User: The target is a DinB family protein from Spirochaetales: MNAKELLITFAKYNEEADKAVVAILDKLSNEDREKNRKSYYGSLSSLARHALGGAYFFLTMFKEATAKNAAAQKALAPLAKVEIIEAKKITGDQWKKVTEGIKITDKAYVNFVSALTDKDLEAPIKLDWYGGKPASVPLYFMLQQLTAHGTHHRGQISQILDSLKIDNDYSGVSVKFLSK

The starting design is a 66-residue minibinder: SQRTILIALLIFIFYQAAETIKDYVKAYKEGKDGDDDTDEALKRFVDKVRNEYYDQILLIVKALFS

In silico complex, binder last:
Amino acid sequence: MNAKELLITFAKYNEEADKAVVAILDKLSNEDREKNRKSYYGSLSSLARHALGGAYFFLTMFKEATAKNAAAQKALAPLAKVEIIEAKKITGDQWKKVTEGIKITDKAYVNFVSALTDKDLEAPIKLDWYGGKPASVPLYFMLQQLTAHGTHHRGQISQILDSLKIDNDYSGVSVKFLSK
Amino acid sequence: SQRTILIALLIFIFYQAAETIKDYVKAYKEGKDGDDDTDEALKRFVDKVRNEYYDQILLIVKALFS
Repeated sequence: MNAKELLITFAKYNEEADKAVVAILDKLSNEDREKNRKSYYGSLSSLARHALGGAYFFLTMFKEATAKNAAAQKALAPLAKVEIIEAKKITGDQWKKVTEGIKITDKAYVNFVSALTDKDLEAPIKLDWYGGKPASVPLYFMLQQLTAHGTHHRGQISQILDSLKIDNDYSGVSVKFLSK
Repeated sequence: SQRTILIALLIFIFYQAAETIKDYVKAYKEGKDGDDDTDEALKRFVDKVRNEYYDQILLIVKALFS
């Protein structure tokens, strides 16, 4: 398995882990999703929305860095349908838009990484906003950062779910990806 | 080179795991002032997070030695 195949595997893992977490959150009332849980960075809803917003933002940077790859651009076209909601609290109907946005964004991420060449992995990403000093990192490093961002926020959600005694095992996809 | 990329990802995932666990331990301890959770619950949660990162590390190691 080469580096691109590994990064595709991580993107697929990210999609499956988010599906599992979203399925759990969908079973909760909107009131329970919006409840402020100070010890766990706000609410379950706000964590899910931050995870979506971060992943969406990463992909917009990756779109710019891969402008000459038509297949990669086509893979990200569905992002135009994603609605980022910046309200303090959201309704149950808005939650459905958030979960649809997560689904679209995660699938686009998988398809995007699958469309990359090995040369694209070295494409420079500018980090002008990461501390005021211009910096550039290769795309493969930022792909890992997006996956890690997802893992981090799912962990924050899992911490809240554990305190509520709600079973959650989004690491359970490891058997599917490790056995290959 | 493919090996260079894989080694960089391996180093980065350990750093990411360490930073993530430190963040969770901090958040748990700050919440404990208004919660009756035990240190045992924190340990179990940290172990779960380690298992998630461990699975990702195993995939990178498998790629390096395949």

How does it sit?

Expert: The structures and binding effects described here are all computed, not measured. The binder lays two helices against a mostly helical surface. Helix 1 runs from target A3 past F141 and Q144 to H152. Helix 2 returns from target D162 past T151 to L6 and F10.

User: The first round is L6V/Y53K. Binder L6 rests on target A3, and Y53 on target T151. Is this variant predicted to bind more tightly than the start?

Expert: No, far less tightly. The model finds no reliable placement, so there are no new contacts to read. Shortening one packing side chain and charging another may undermine the fit. The start remains the template, the best design so far.

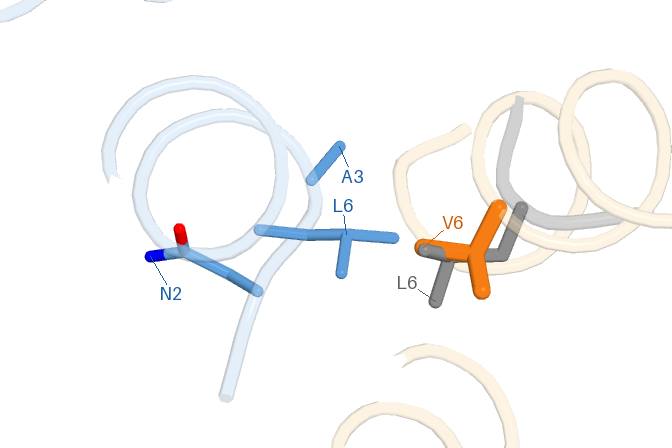
L6V near target N2, A3 and L6, with the old side chain gray, the new one orange and target residues blue, as in all close-ups. These views use one predicted model apiece and draw its polar contacts as dashes; only those that persist from model to model count as bonds in the text.

User: Binder Y24 lies on target H152, G155 and Q156, bonding to the H152 backbone, while I60 touches target L6 and F10. Could Y24L/I60Y give a tighter hold?

Expert: Yes, a tighter hold is predicted, and this becomes the template. L24 still covers target G155 and Q156, and its backbone hydrogen-bonds to Q159. Y60 retains the old packing and bonds to target Q144. Tyrosine plausibly suits this spot, where nonpolar side chains border an amide, though either replacement could be responsible.

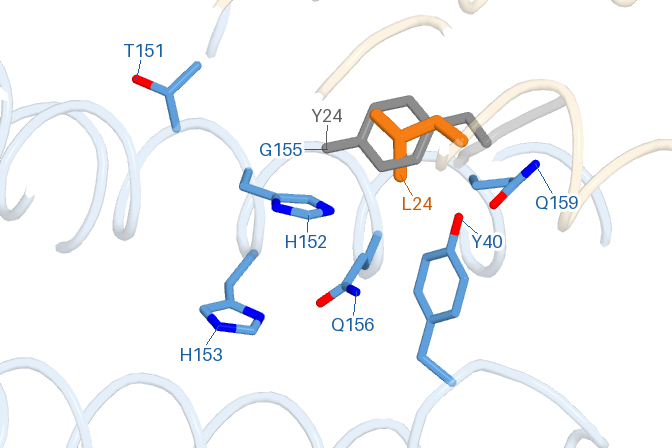
Y24L beside target H152, G155, Q156 and Q159.

User: Binder L24 covers target G155 and Q156, and L59 meets target L6, F10 and L178. Would swapping the template for L24V/L59V improve our hit?

Expert: No, a large predicted setback, with no dependable pose. Valine is shorter than leucine and less comfortable in a helix, so lost reach or weaker helices could explain it.

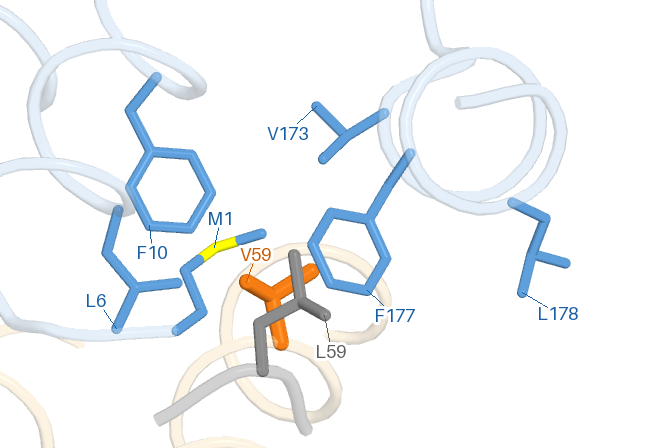
L59V among target L6, F10 and L178.

User: Binder D23 touches target Y40 and bonds to H152, next to L24 on target G155 and Q156. Does D23E/L24I bind more tightly?

Expert: No, it is modelled as binding far less tightly, again without a trustworthy pose. Isoleucine, like valine, branches close to the backbone, which position 24 may dislike. Neither is tested alone, however, and the longer E23 could also be at fault.

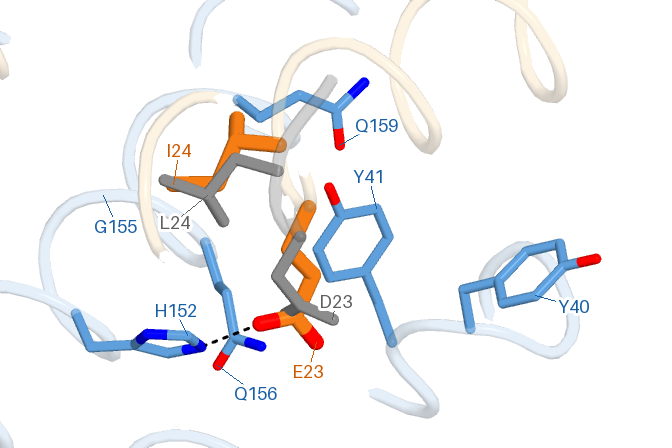
D23E and L24I near target Y40, H152, G155 and Q156.

User: Binder T20 sits against target H152, and F45 against target Q159. Could T20Y/F45Q tighten the hold?

Expert: No, the expected hold is looser. Q45 hydrogen-bonds to target S158 and D162, and Y20 reaches target G155 and the Q156 backbone. But binder L24 loses its packing on those same residues, suggesting that the bulky tyrosine crowds its neighbor.

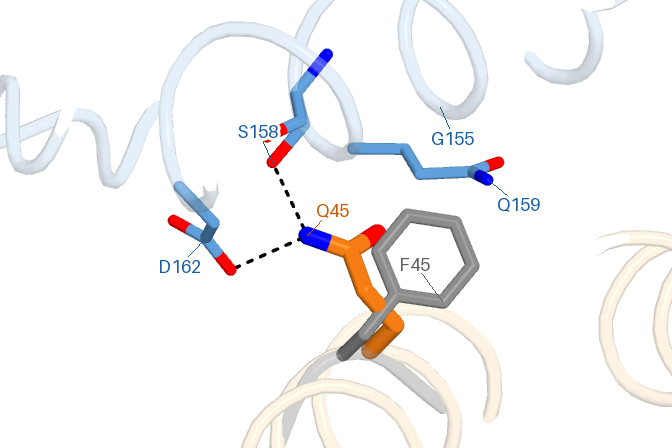
F45Q beside target S158, Q159 and D162.

User: Binder F12 lies across target F141, Q144 and Q145, while A63 only grazes target M1 and L6. Would F12Y/A63L be an improvement?

Expert: No, a predicted setback. Y12 adds a hydrogen bond to target Q145, and L63 settles against target M1 and N2. These added contacts do not explain the decline.

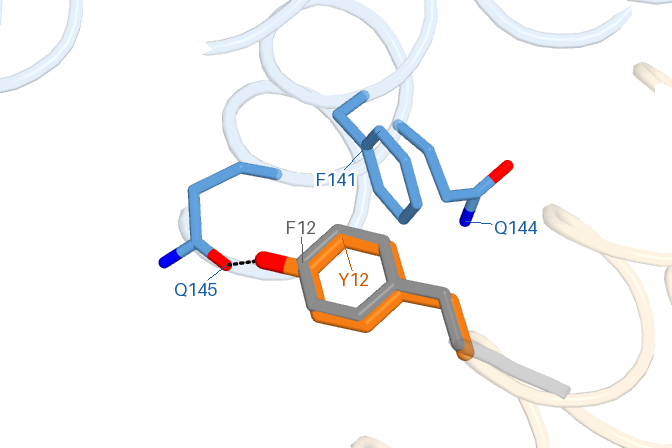
F12Y against target F141, Q144 and Q145.

User: Binder T20 touches target H152, and G31 has no lasting contact. Does T20S/G31R bind more tightly than the template?

Expert: Yes, far more tightly in the prediction, making it the new template. S20 bonds to target H152, taking over from binder D23. R31 bonds to target S163 and the backbone of R37, in a loop, while binder Y28 now meets target Q159. A small hydroxyl beside the histidine and a long reach toward the loop may both help, and replacing glycine could steady the helix.

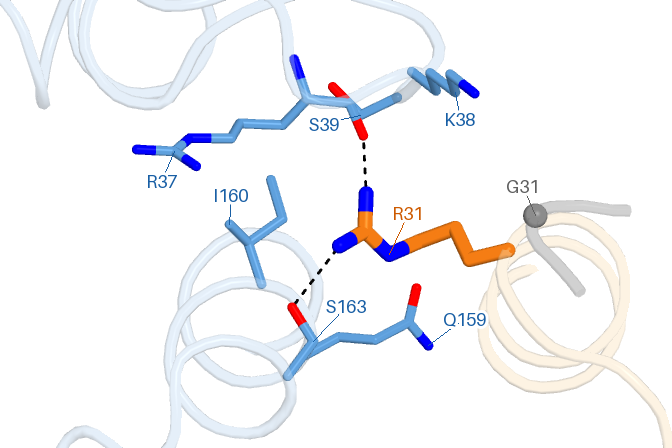
G31R near target R37, K38, S39 and S163.

User: Next is F12Y/A41I/Q56M/S66Q. Binder F12 covers target F141, Q144 and Q145, and Q56 touches target F10 and bonds to Q144. A41 and S66 make no regular contact. Could this give a tighter hold?

Expert: Yes, the computed hold is tighter, and all four carry forward into the template. Y12 bonds to target Q145, I41 lies against target D162 and S163, and M56 fits against target F10 and T147. Q66 stays free. Added nonpolar packing is a plausible cause, though no replacement is isolated.

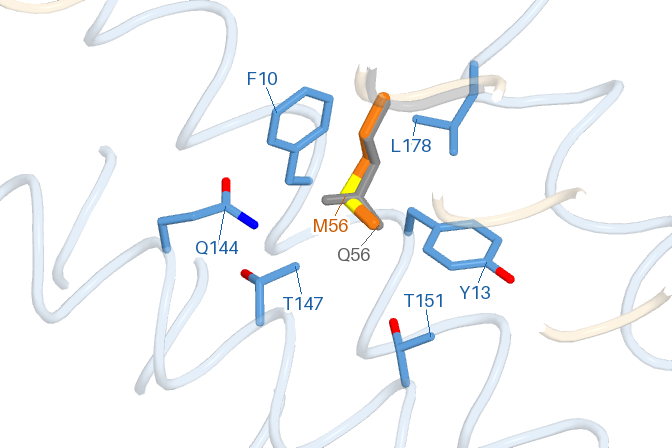
Q56M among target F10, Q144 and T147.

User: Binder Q2 bonds to the target's A3 backbone, and Y12 covers target F141 and Q144 while bonding to Q145. Would Q2N/Y12Q improve our hit?

Expert: No, the model makes it a lateral change, so the template stays. N2 preserves the backbone bond. Q12 still touches target F141 and Q144 and bonds to the F141 backbone, perhaps making up for the missing ring.

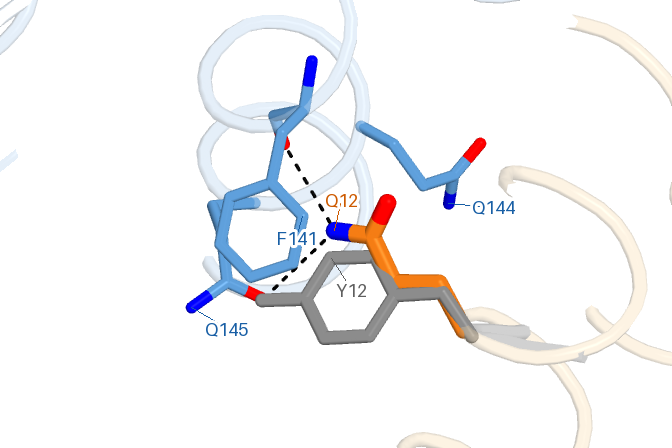
Y12Q beside target F141, Q144 and Q145.

User: Binder A27 brushes target Q159, I41 meets target D162 and S163, Y53 covers target A148 and T151, and D55 bonds to target S174 beside L178. Does A27R/I41F/Y53M/D55E bind more tightly?

Expert: No, predicted binding is far weaker. R27 reaches target Y40 and M53 keeps the old partners, but E55 drops the S174 bond and F41 makes no stable contact. Binder F45 also loses target S158 and D162, so that end of helix 2 may be poorly seated.

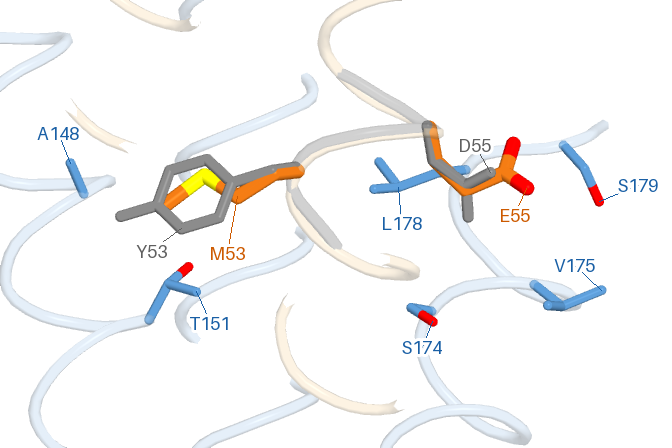
Y53M and D55E near target A148, T151, S174 and L178.

User: Binder R44 leans on target D162, and V49 skims target T151, G155 and Y170. Could R44I/V49M strengthen the hold?

Expert: No, a looser hold is expected. M49 touches target G155, but I44 leaves the interface, and binder I41 and F45 lose their contacts with target D162. Removing a positive charge beside that aspartate may cost something, or the larger methionine may shift the helix.

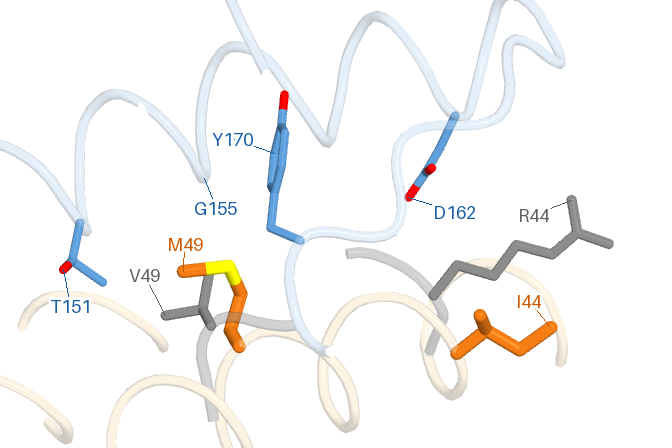
R44I and V49M near target G155, D162 and Y170.

User: Binder Q2 bonds to the target's A3 backbone, and A8 hardly reaches target Y140. Would Q2N/A8N improve on the template?

Expert: No, it is a lateral move by prediction. N2 keeps the bond and N8 adds one to target Y140. That gain may merely replace bonds the side chains would otherwise make with water.

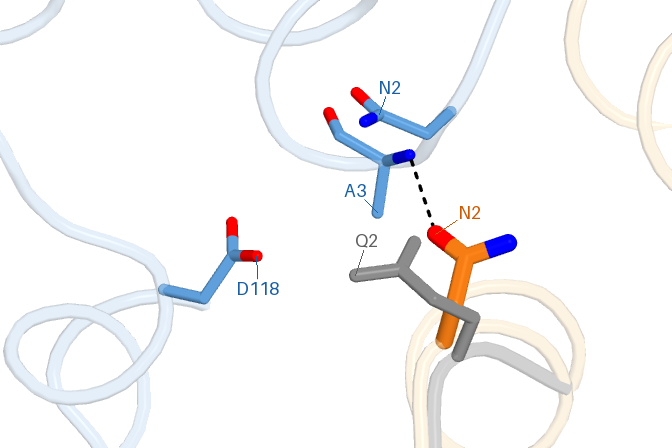
Q2N near target N2, A3 and D118.

User: Q2N/D55G changes that same A3 contact along with binder D55, which bonds to target S174 and touches L178. Does it bind more tightly?

Expert: No, about as tightly in the model. N2 again holds the target's A3 backbone, while G55 gives up S174 and scarcely reaches L178. The aspartate's contacts therefore seem dispensable.

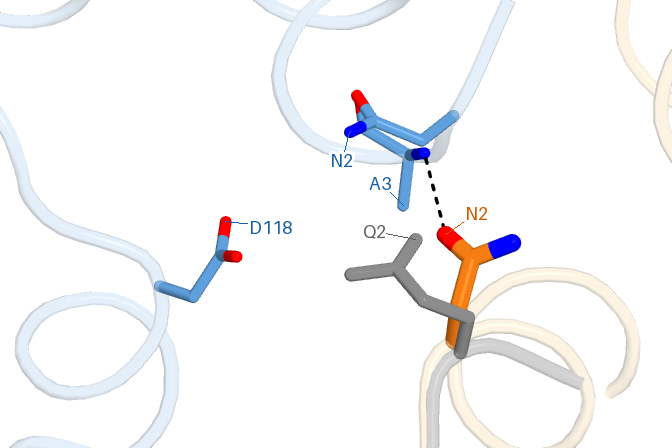
Q2N beside target N2 and A3.

User: Now Q2K/L24F/R31Q/A63D. Binder Q2 bonds to target A3, L24 covers target H152, G155 and Q156, R31 touches target K38 and S39 and bonds to S163, and A63 grazes target M1 and L6. Could the hold be tighter?

Expert: No, the predicted hold is much looser. F24 keeps leucine's contacts and D63 bonds to the target's M1 backbone, but K2 loses its bond and Q31 retains only target S39. Binder Y28, I41 and F45 also shed contacts. Loosening around target S158 to S163, or a charge beside the nonpolar target L6, could be to blame.

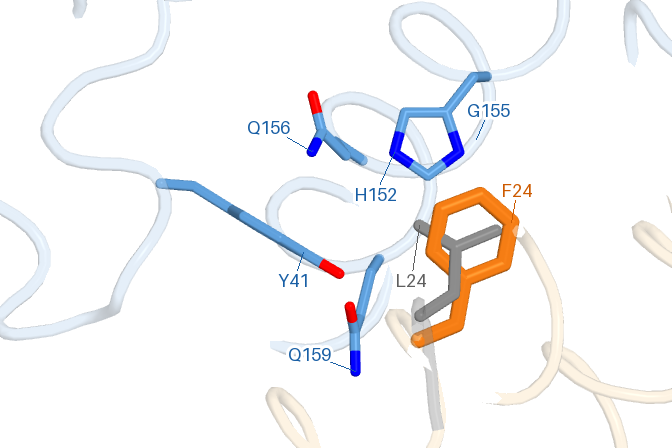
L24F against target H152, G155, Q156 and Q159.

User: Binder L6 touches target A3, Q16 bonds to target Q144 beside A148, Y60 spans target L6, F10 and Q144, and A63 lightly meets target M1 and L6. Would L6I/Q16H/Y60F/A63W improve our hit?

Expert: No, a large computed setback. I6 stays on target A3, and W63 spreads over target M1, E5 and L6. H16 switches its bond to target Q145, while F60 keeps only target L6. Abandoning target Q144 and pulling away from F10 may outweigh the tryptophan's added surface.

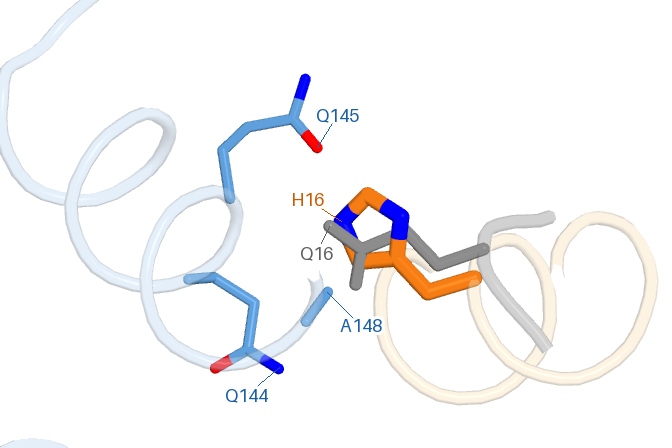
Q16H near target Q144, Q145 and A148.

User: Binder E52 bonds to target Y13 and T151 and forms a salt bridge with R154, while K62 just brushes target K180. Does E52V/K62P bind more tightly?

Expert: No, predicted binding is about equal, and the template stands. P62 has no persistent contact, but V52 nestles among target Y13, T151, Y170 and S171. Packing against the tyrosines may compensate for the lost polar bonds.

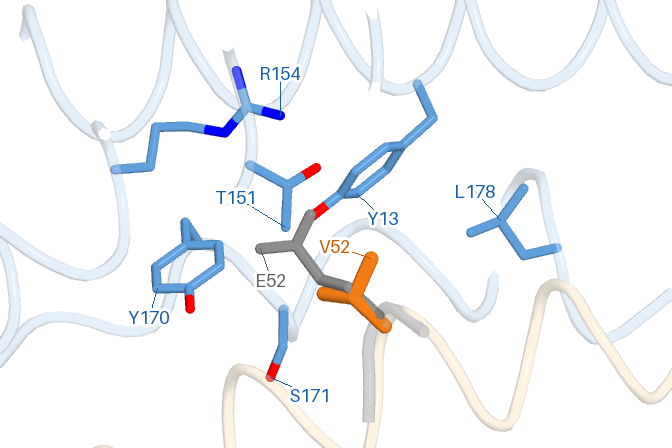
E52V among target Y13, T151, R154 and Y170.

User: Binder Q2 bonds to target A3, and R31 lies along target K38 and S39 while bonding to S163. Could Q2P/R31E give a tighter hold?

Expert: No, the modelled hold stays similar. P2 lets go, while E31 keeps the loop packing and bonds to target Q159 and the Y40 backbone. Position 31 seems to accept either charge, provided the side chain finds partners.

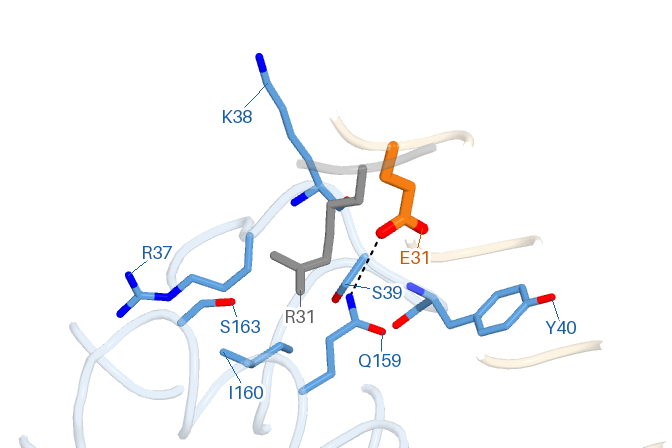
R31E beside target K38, S39, Y40 and Q159.

User: Binder Y12 covers target F141 and Q144 and bonds to Q145, and Y53 rests on target A148 and T151. Would Y12W/Y53M be an improvement?

Expert: No, a predicted setback. W12 bonds to the target's F141 backbone instead, and M53 keeps the same partners. Yet binder L9 loses target L7, and I41 loses target D162 and S163. The changed bulk may tilt the binder.

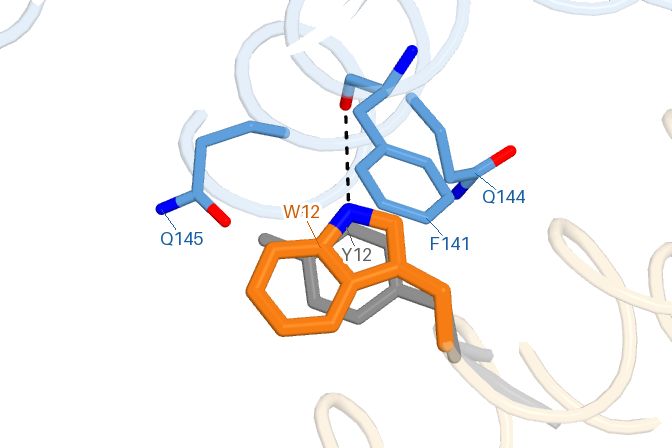
Y12W against target F141, Q144 and Q145.

User: Which design comes out best?

Expert: The template from the eighth round, with a confidently modelled interface and predicted binding far above the start. It carries F12Y/T20S/Y24L/G31R/A41I/Q56M/I60Y/S66Q: SQRTILIALLIYIFYQAAESIKDLVKAYKERKDGDDDTDEILKRFVDKVRNEYYDMILLYVKALFQ

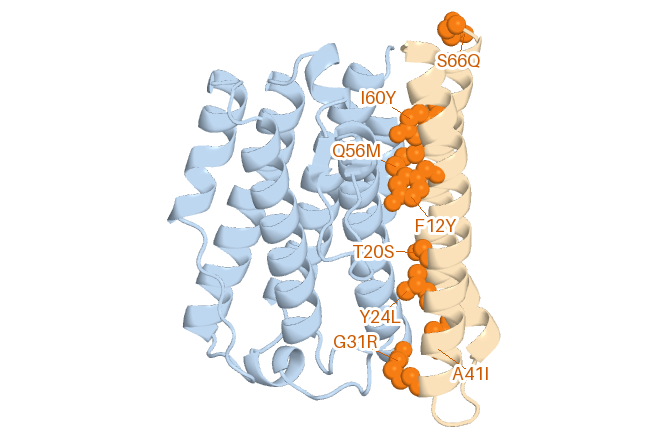
The final complex, target pale blue and binder pale orange, with side chains that differ from the start as orange spheres.

User: What does this target want from a binder?

Expert: The replacements come in groups, so each preference is an inference. The predictions favor hydrophobic binder residues M56, L59 and Y60 around target F10, with Y60 and Q16 hydrogen-bonding to target Q144. Along helix 1, they favor a small hydroxyl at 20 for target H152, leucine at 24 over target G155 and Q156, and a long, charged side chain at 31 for the target loop. On helix 2, they favor Y53 over target A148 and T151, and I41, R44, F45 and K48 around target S158 to S163. Every setback from the final template loses the contact between binder position 41 and target D162.

Binder positions 2, 52 and 55 look tolerant, and 12 accepts tyrosine or glutamine. The predictions argue against variants with valine or isoleucine at 6 or 24, valine at 59, aromatic bulk at 20 or 41, larger residues at 63, or no tyrosine at 53. An extra hydrogen bond is no assurance of better predicted binding, especially when existing packing is displaced.